# Reading side-chain swaps in a nanobody against a peptidase A2 domain

The target is a peptidase A2 domain-containing protein from Halanaerobiaceae, possibly a single domain of it: MTFKIQIKDNLPFVQMKVQYKDKEKMLKNVLVDTGSASSILKGELVREIGIKPEPEDILGSVRGVGGSEFVYIKRVDLLSIGDIIVDDFKIDVGEMDYGFDIDAIIGMDFLQKTGAIIDLHNCSISR

The starting binder is a 112-residue nanobody: EVQLVESGGGLVQAGGSLRLSCVASGINSGLNGAAWYRQPPGNERDWVATIIGGGTYYADSVKGRFTVSRDNAKNTLYLQMNSLEPEDTATYYCWDWNRKIWGQGTLVTVSS

The target site comprises helix residues E44 and R47, strand residues L59, E69, F70, V71, Y72, V93 and G94, and loop residues K52, P53, E54, P55, D57 and E95. Numbering runs sequentially along each chain, without an antibody scheme, and residues belong to the binder unless marked as the target's. Every structure and effect here is computed, and none is measured.

Each design makes one swap in the current lead, the best sequence so far.

## Design 1

Q: What does A59→D do in CDR2?

A: It is predicted to be neutral, so the starting sequence remains the lead. A59 only grazes target R47. Aspartate could in principle pair with that arginine, but it finds no lasting partner.

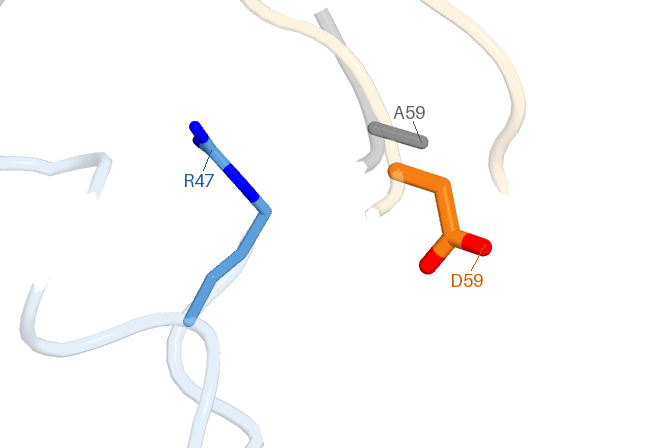
A59→D beside target R47, with the old side chain gray, the new one orange and target residues blue. These views use one predicted model apiece and draw its polar contacts as dashes; only those that persist from model to model count as bonds in the text.

## Design 2

Q: How does T56→D, also in CDR2, fare?

A: Predicted binding is much weaker, and the swap is dropped. T56 hydrogen-bonds through its backbone to target E95, whereas the variant cannot be placed reliably on the target. Repulsion between the aspartate and that glutamate is a plausible cause.

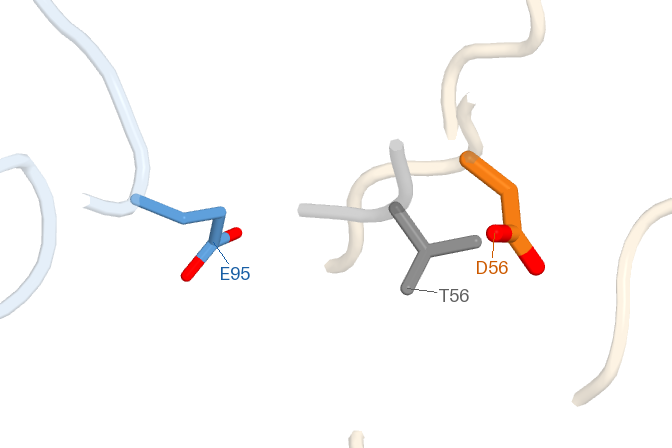
T56→D near target E95.

## Design 3

Q: What follows from W97→I in CDR3?

A: This design is expected to be a weaker binder, so tryptophan stays. W97 lies against target P53, P55 and L59 and hydrogen-bonds to the backbone of target P55 and D57. Isoleucine retains only the L59 contact. W95 gains a bond to the backbone of target P55, apparently too little to replace a broad ring and its polar contacts.

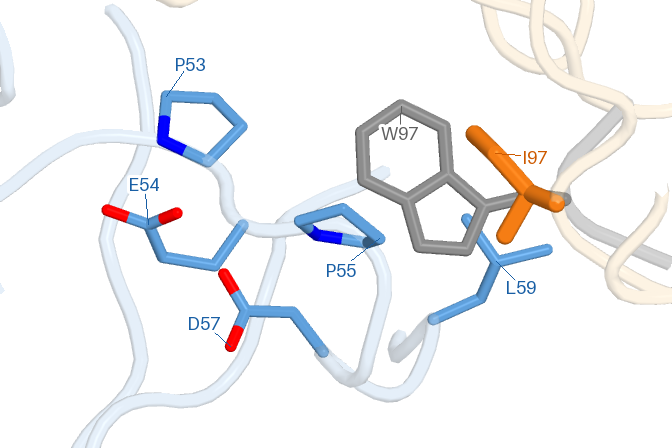
W97→I with target P53, E54, P55, D57 and L59.

## Design 4

Q: What is the effect of I52→T in CDR2?

A: The swap is predicted to be neutral and is not kept. I52 touches target L59 and F70, while the smaller threonine reaches only F70. T50 and Y57 now also meet target F70, which may compensate, although Y57 leaves target G94.

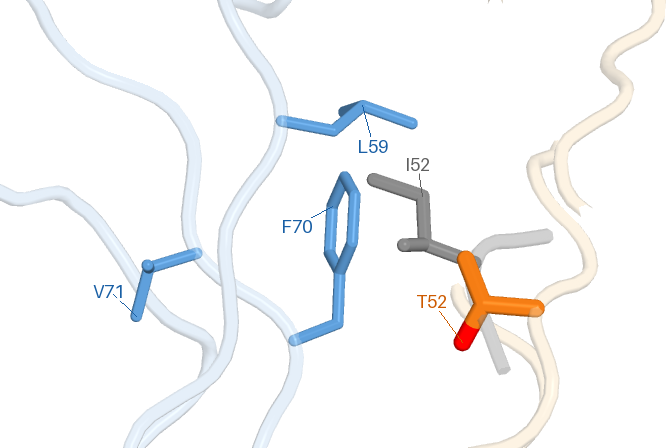
I52→T with target L59, F70 and V71.

## Design 5

Q: What happens with Y57→S in CDR2?

A: Predicted binding is stronger, and this becomes the current lead. Y57 hydrogen-bonds to the backbone of target F70 and rests against target G94 and E95. Serine keeps just the E95 contact. The shrinking interface does not explain the gain, though tyrosine may have been an awkward fit.

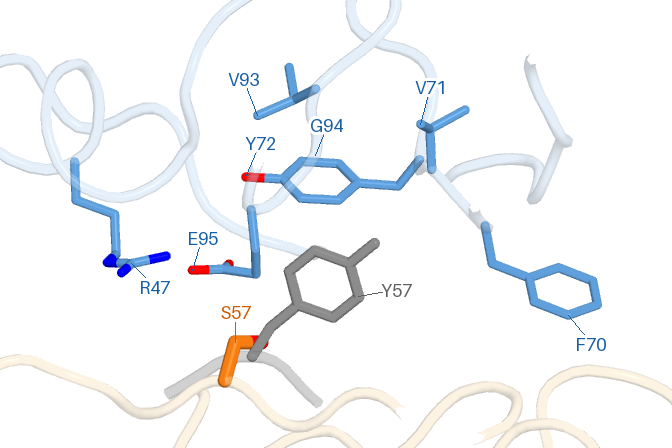
Y57→S with target R47, F70, Y72, G94 and E95.

## Design 6

Q: How does the current lead respond to W97→A?

A: The swap is predicted to be strongly deleterious and is discarded. Here W97 spreads across target P53, E54, P55, D57 and L59, and with alanine no dependable binding arrangement emerges. Together with the isoleucine result, this suggests that the large ring anchors the nanobody.

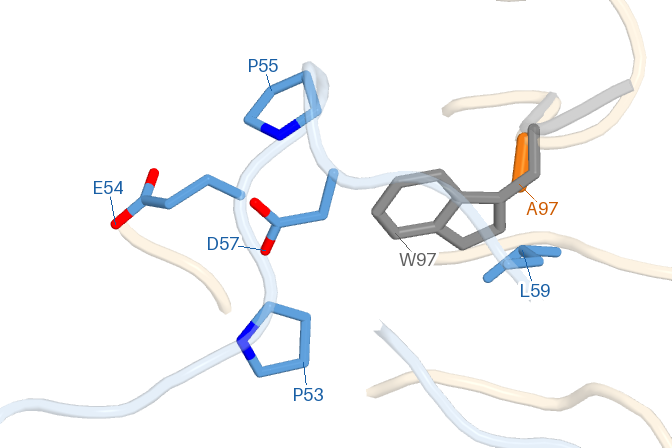
W97→A, laid onto the earlier design's pose, with target P53, E54, P55, D57 and L59.

## Design 7

Q: What comes of K100→L in CDR3?

A: Predicted binding is essentially unchanged, and the lead stands. K100 merely brushes target P55 and D57, and leucine makes no persistent contact. W97 gains a hydrogen bond to the backbone of target P55. The lysine's charge seems to contribute little, despite the nearby aspartate.

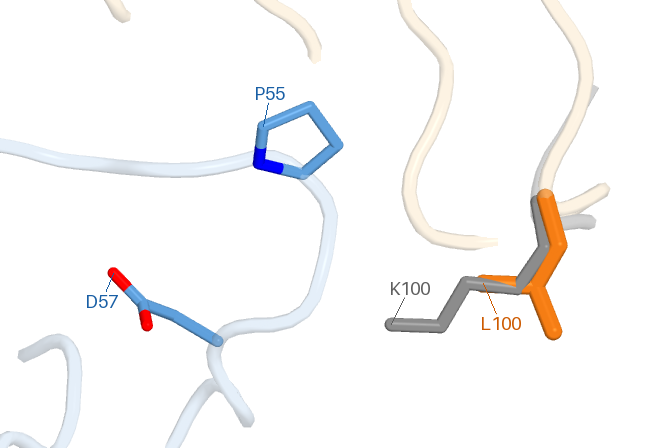
K100→L near target P55 and D57.

## Design 8

Q: What does Y58→A do in CDR2?

A: It is predicted to be neutral and is left behind. Either residue only skims target R47 in this background, so the ring appears dispensable. Elsewhere, R45 meets target P55 and W97 bonds to that proline's backbone, without a net benefit.

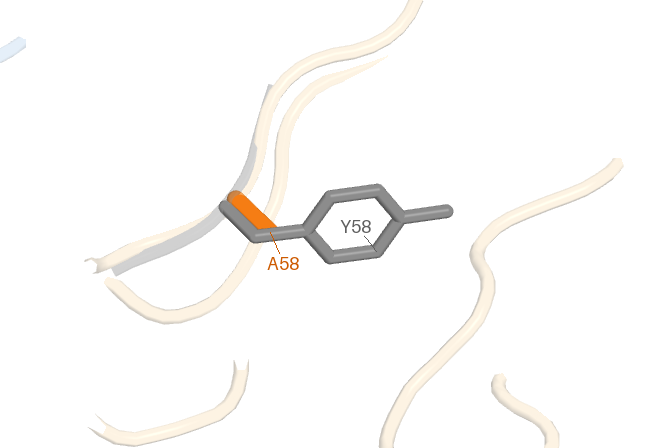
Y58→A, with no target residue close enough to be drawn.

## Design 9

Q: How does G55→S in CDR2 turn out?

A: The design is expected to be a stronger binder and takes over as the current lead. Neither glycine nor serine holds a steady contact with the target, but W97 gains hydrogen bonds to the backbone of target E54 and P55. The effect may be indirect, since serine is less flexible than glycine and could steady the loop.

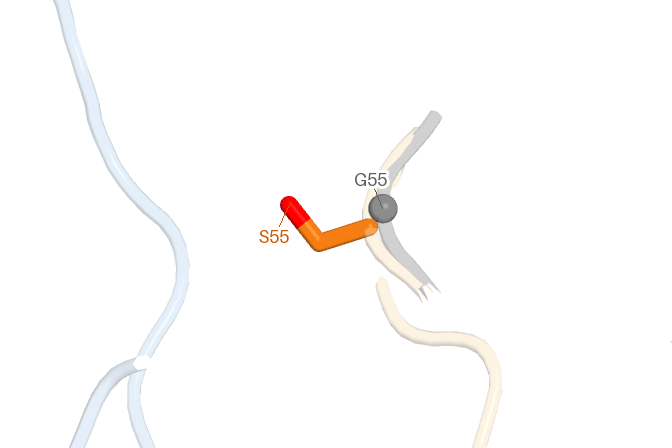
G55→S, with no target residue near enough to show.

## Design 10

Q: What results from S57→W?

A: Predicted binding stays about the same, so serine remains. Where serine touches only target E95, tryptophan also covers target F70, V71 and Y72. However, K63 loses its salt bridge to target E44, and W97 its bond to the backbone of target E54. The local gain may be cancelled by these losses.

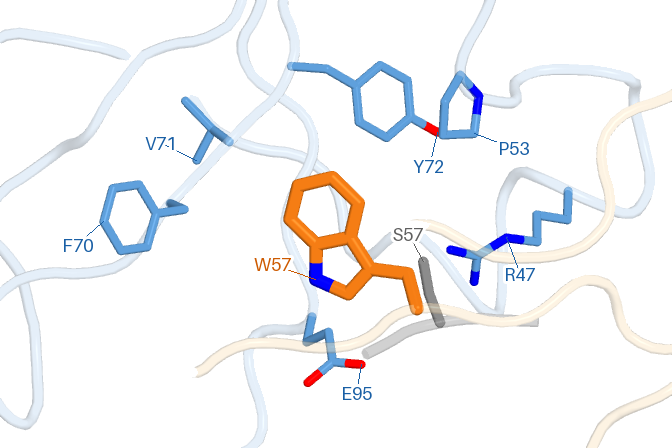
S57→W with target F70, V71, Y72 and E95.

## Design 11

Q: What is the effect of T56→F?

A: This swap is predicted to be neutral and is not adopted. Both residues make only glancing contact with target E95. Since a bulky ring is tolerated, the earlier result with aspartate more likely reflects charge than size.

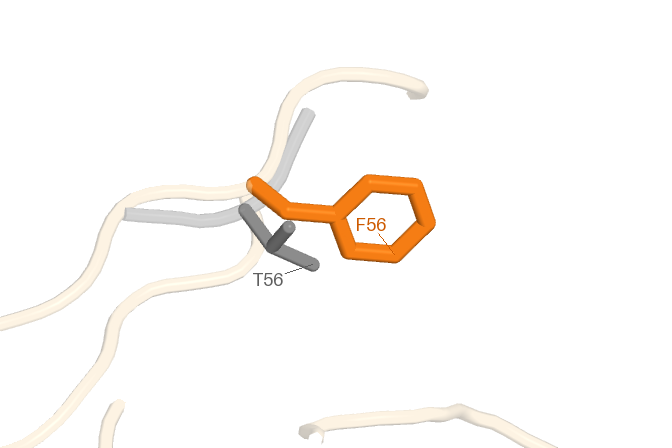
T56→F, with no target residue within drawing range.

## Design 12

Q: What happens with I52→L?

A: Predicted binding hardly moves, and the lead keeps isoleucine. Leucine sits against target L59 and F70 just as its isomer does. This hydrophobic patch appears indifferent to where the side chain branches.

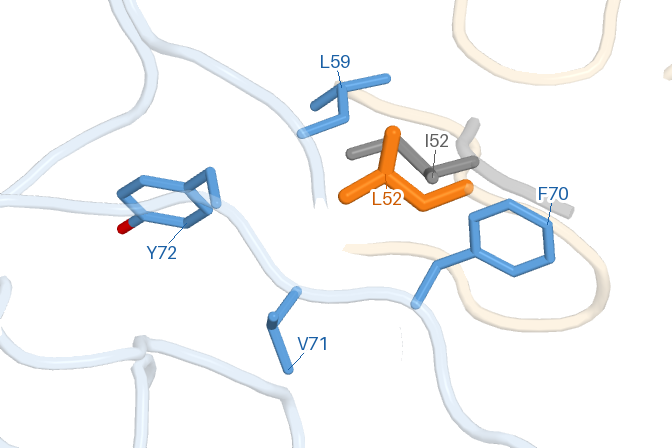
I52→L with target L59, F70, V71 and Y72.

## Design 13

Q: How does S57→F fare?

A: It is predicted to be beneficial, giving a new current lead. Phenylalanine keeps serine's contact with target E95 and adds target Y72 and G94. Around it, T50 meets target P53, I52 reaches target Y72, and S55 hydrogen-bonds to the backbone of target F70. Lacking tyrosine's hydroxyl and tryptophan's bulk, this ring may let CDR2 settle more closely.

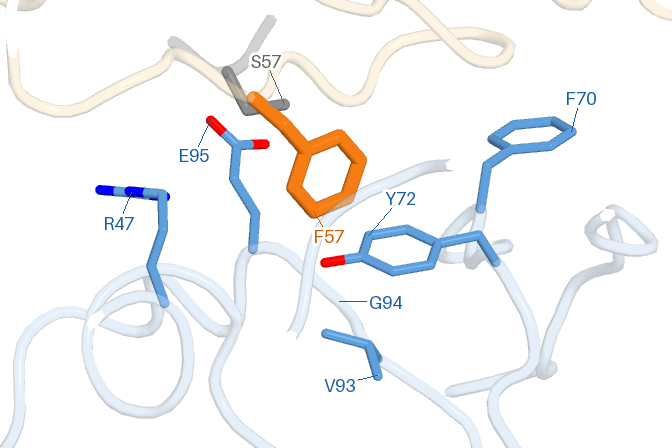
S57→F with target F70, Y72, G94 and E95.

## Design 14

Q: What follows from F57→H?

A: The design is expected to be a much weaker binder, so phenylalanine stays. Histidine touches the same target residues, Y72, G94 and E95, but T50 parts from target P53 and S55 no longer rests against target F70. A more polar ring may sit less well here, though the contacts hardly account for so large a drop.

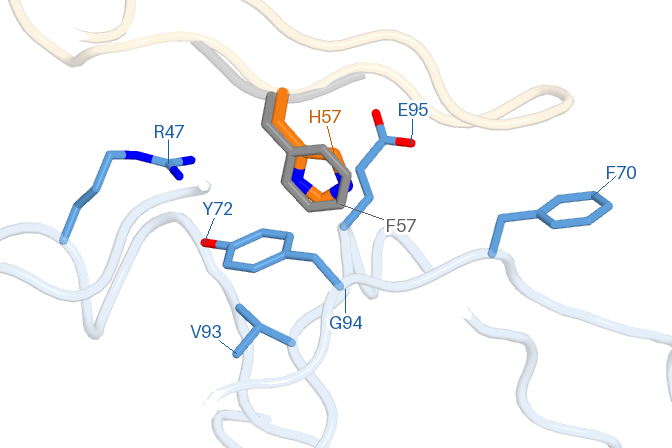
F57→H with target F70, Y72, G94 and E95.

## Design 15

Q: What does F57→D do?

A: Predicted binding is weaker, and the lead is unchanged. Aspartate trades the ring's contacts with target Y72, G94 and E95 for a salt bridge to target R47. I52 also loses target Y72, S55 its bond to target F70, and W97 its packing against target E54. The charge pair apparently cannot repay these losses.

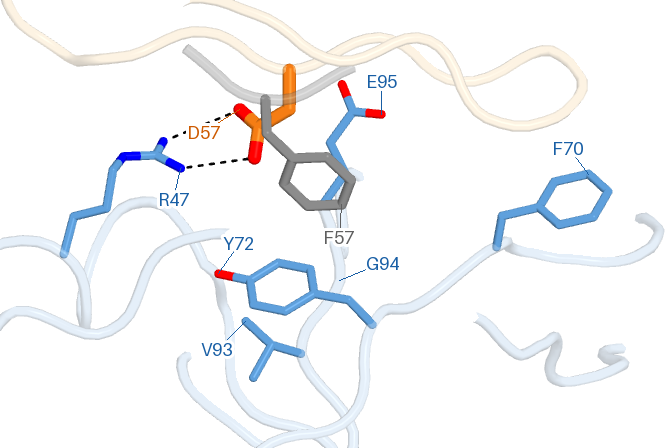
F57→D with target R47, Y72, G94 and E95.

## Design 16

Q: What comes of F57→P?

A: The swap is predicted to be severely deleterious and is set aside. Of phenylalanine's partners, proline keeps only target E95. Gone too are the contacts of T50 with target P53 and I52 with target Y72, and the S55 bond to target F70. Besides removing the aromatic surface, proline's constrained backbone may distort CDR2.

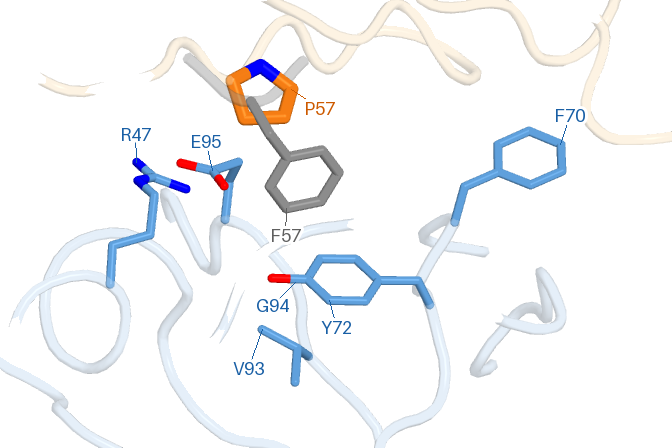
F57→P with target F70, Y72, G94 and E95.

## What this target wants from a binder

The best sequence overall is design 13, which differs from the start by G55→S/Y57→F: EVQLVESGGGLVQAGGSLRLSCVASGINSGLNGAAWYRQPPGNERDWVATIIGGSTFYADSVKGRFTVSRDNAKNTLYLQMNSLEPEDTATYYCWDWNRKIWGQGTLVTVSS

Its interface is modelled with confidence, and its predicted binding is much stronger than that of the starting nanobody.

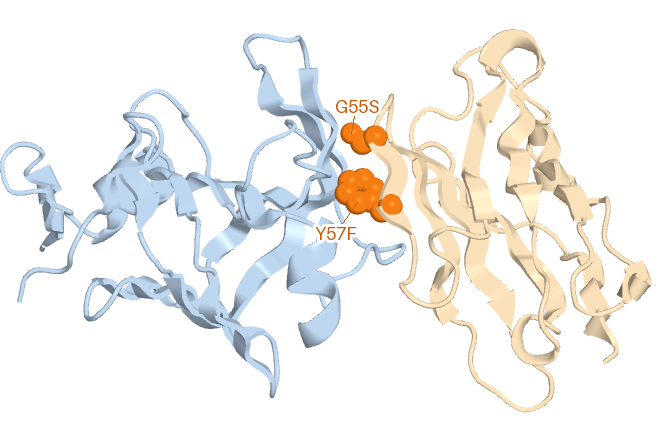
The final complex, with the target pale blue, the binder pale orange and the changed side chains as orange spheres.

The predictions favor tryptophan at binder position 97, covering target P53 to P55 and L59 and hydrogen-bonding to the loop's backbone. At 57 they favor phenylalanine, against target Y72, G94 and E95. Serine is preferred to glycine at 55, where it ultimately bonds to the backbone of target F70. Position 52 accepts isoleucine, leucine or threonine against that same F70, and the swaps tried at 58, 59 and 100 matter little, as does phenylalanine at 56.

The modelled interface also draws on residues that are never varied here. Y37, W47, W95 and W102 surround the target's P53 and P55, while D46, D60 and K63 form salt bridges with target K52, R47 and E44, respectively.

The predictions argue against shrinking W97, placing aspartate at 56, or replacing F57 with histidine, aspartate or proline. They also show that touching more of the target need not help, so each swap is best judged by what happens across the whole interface.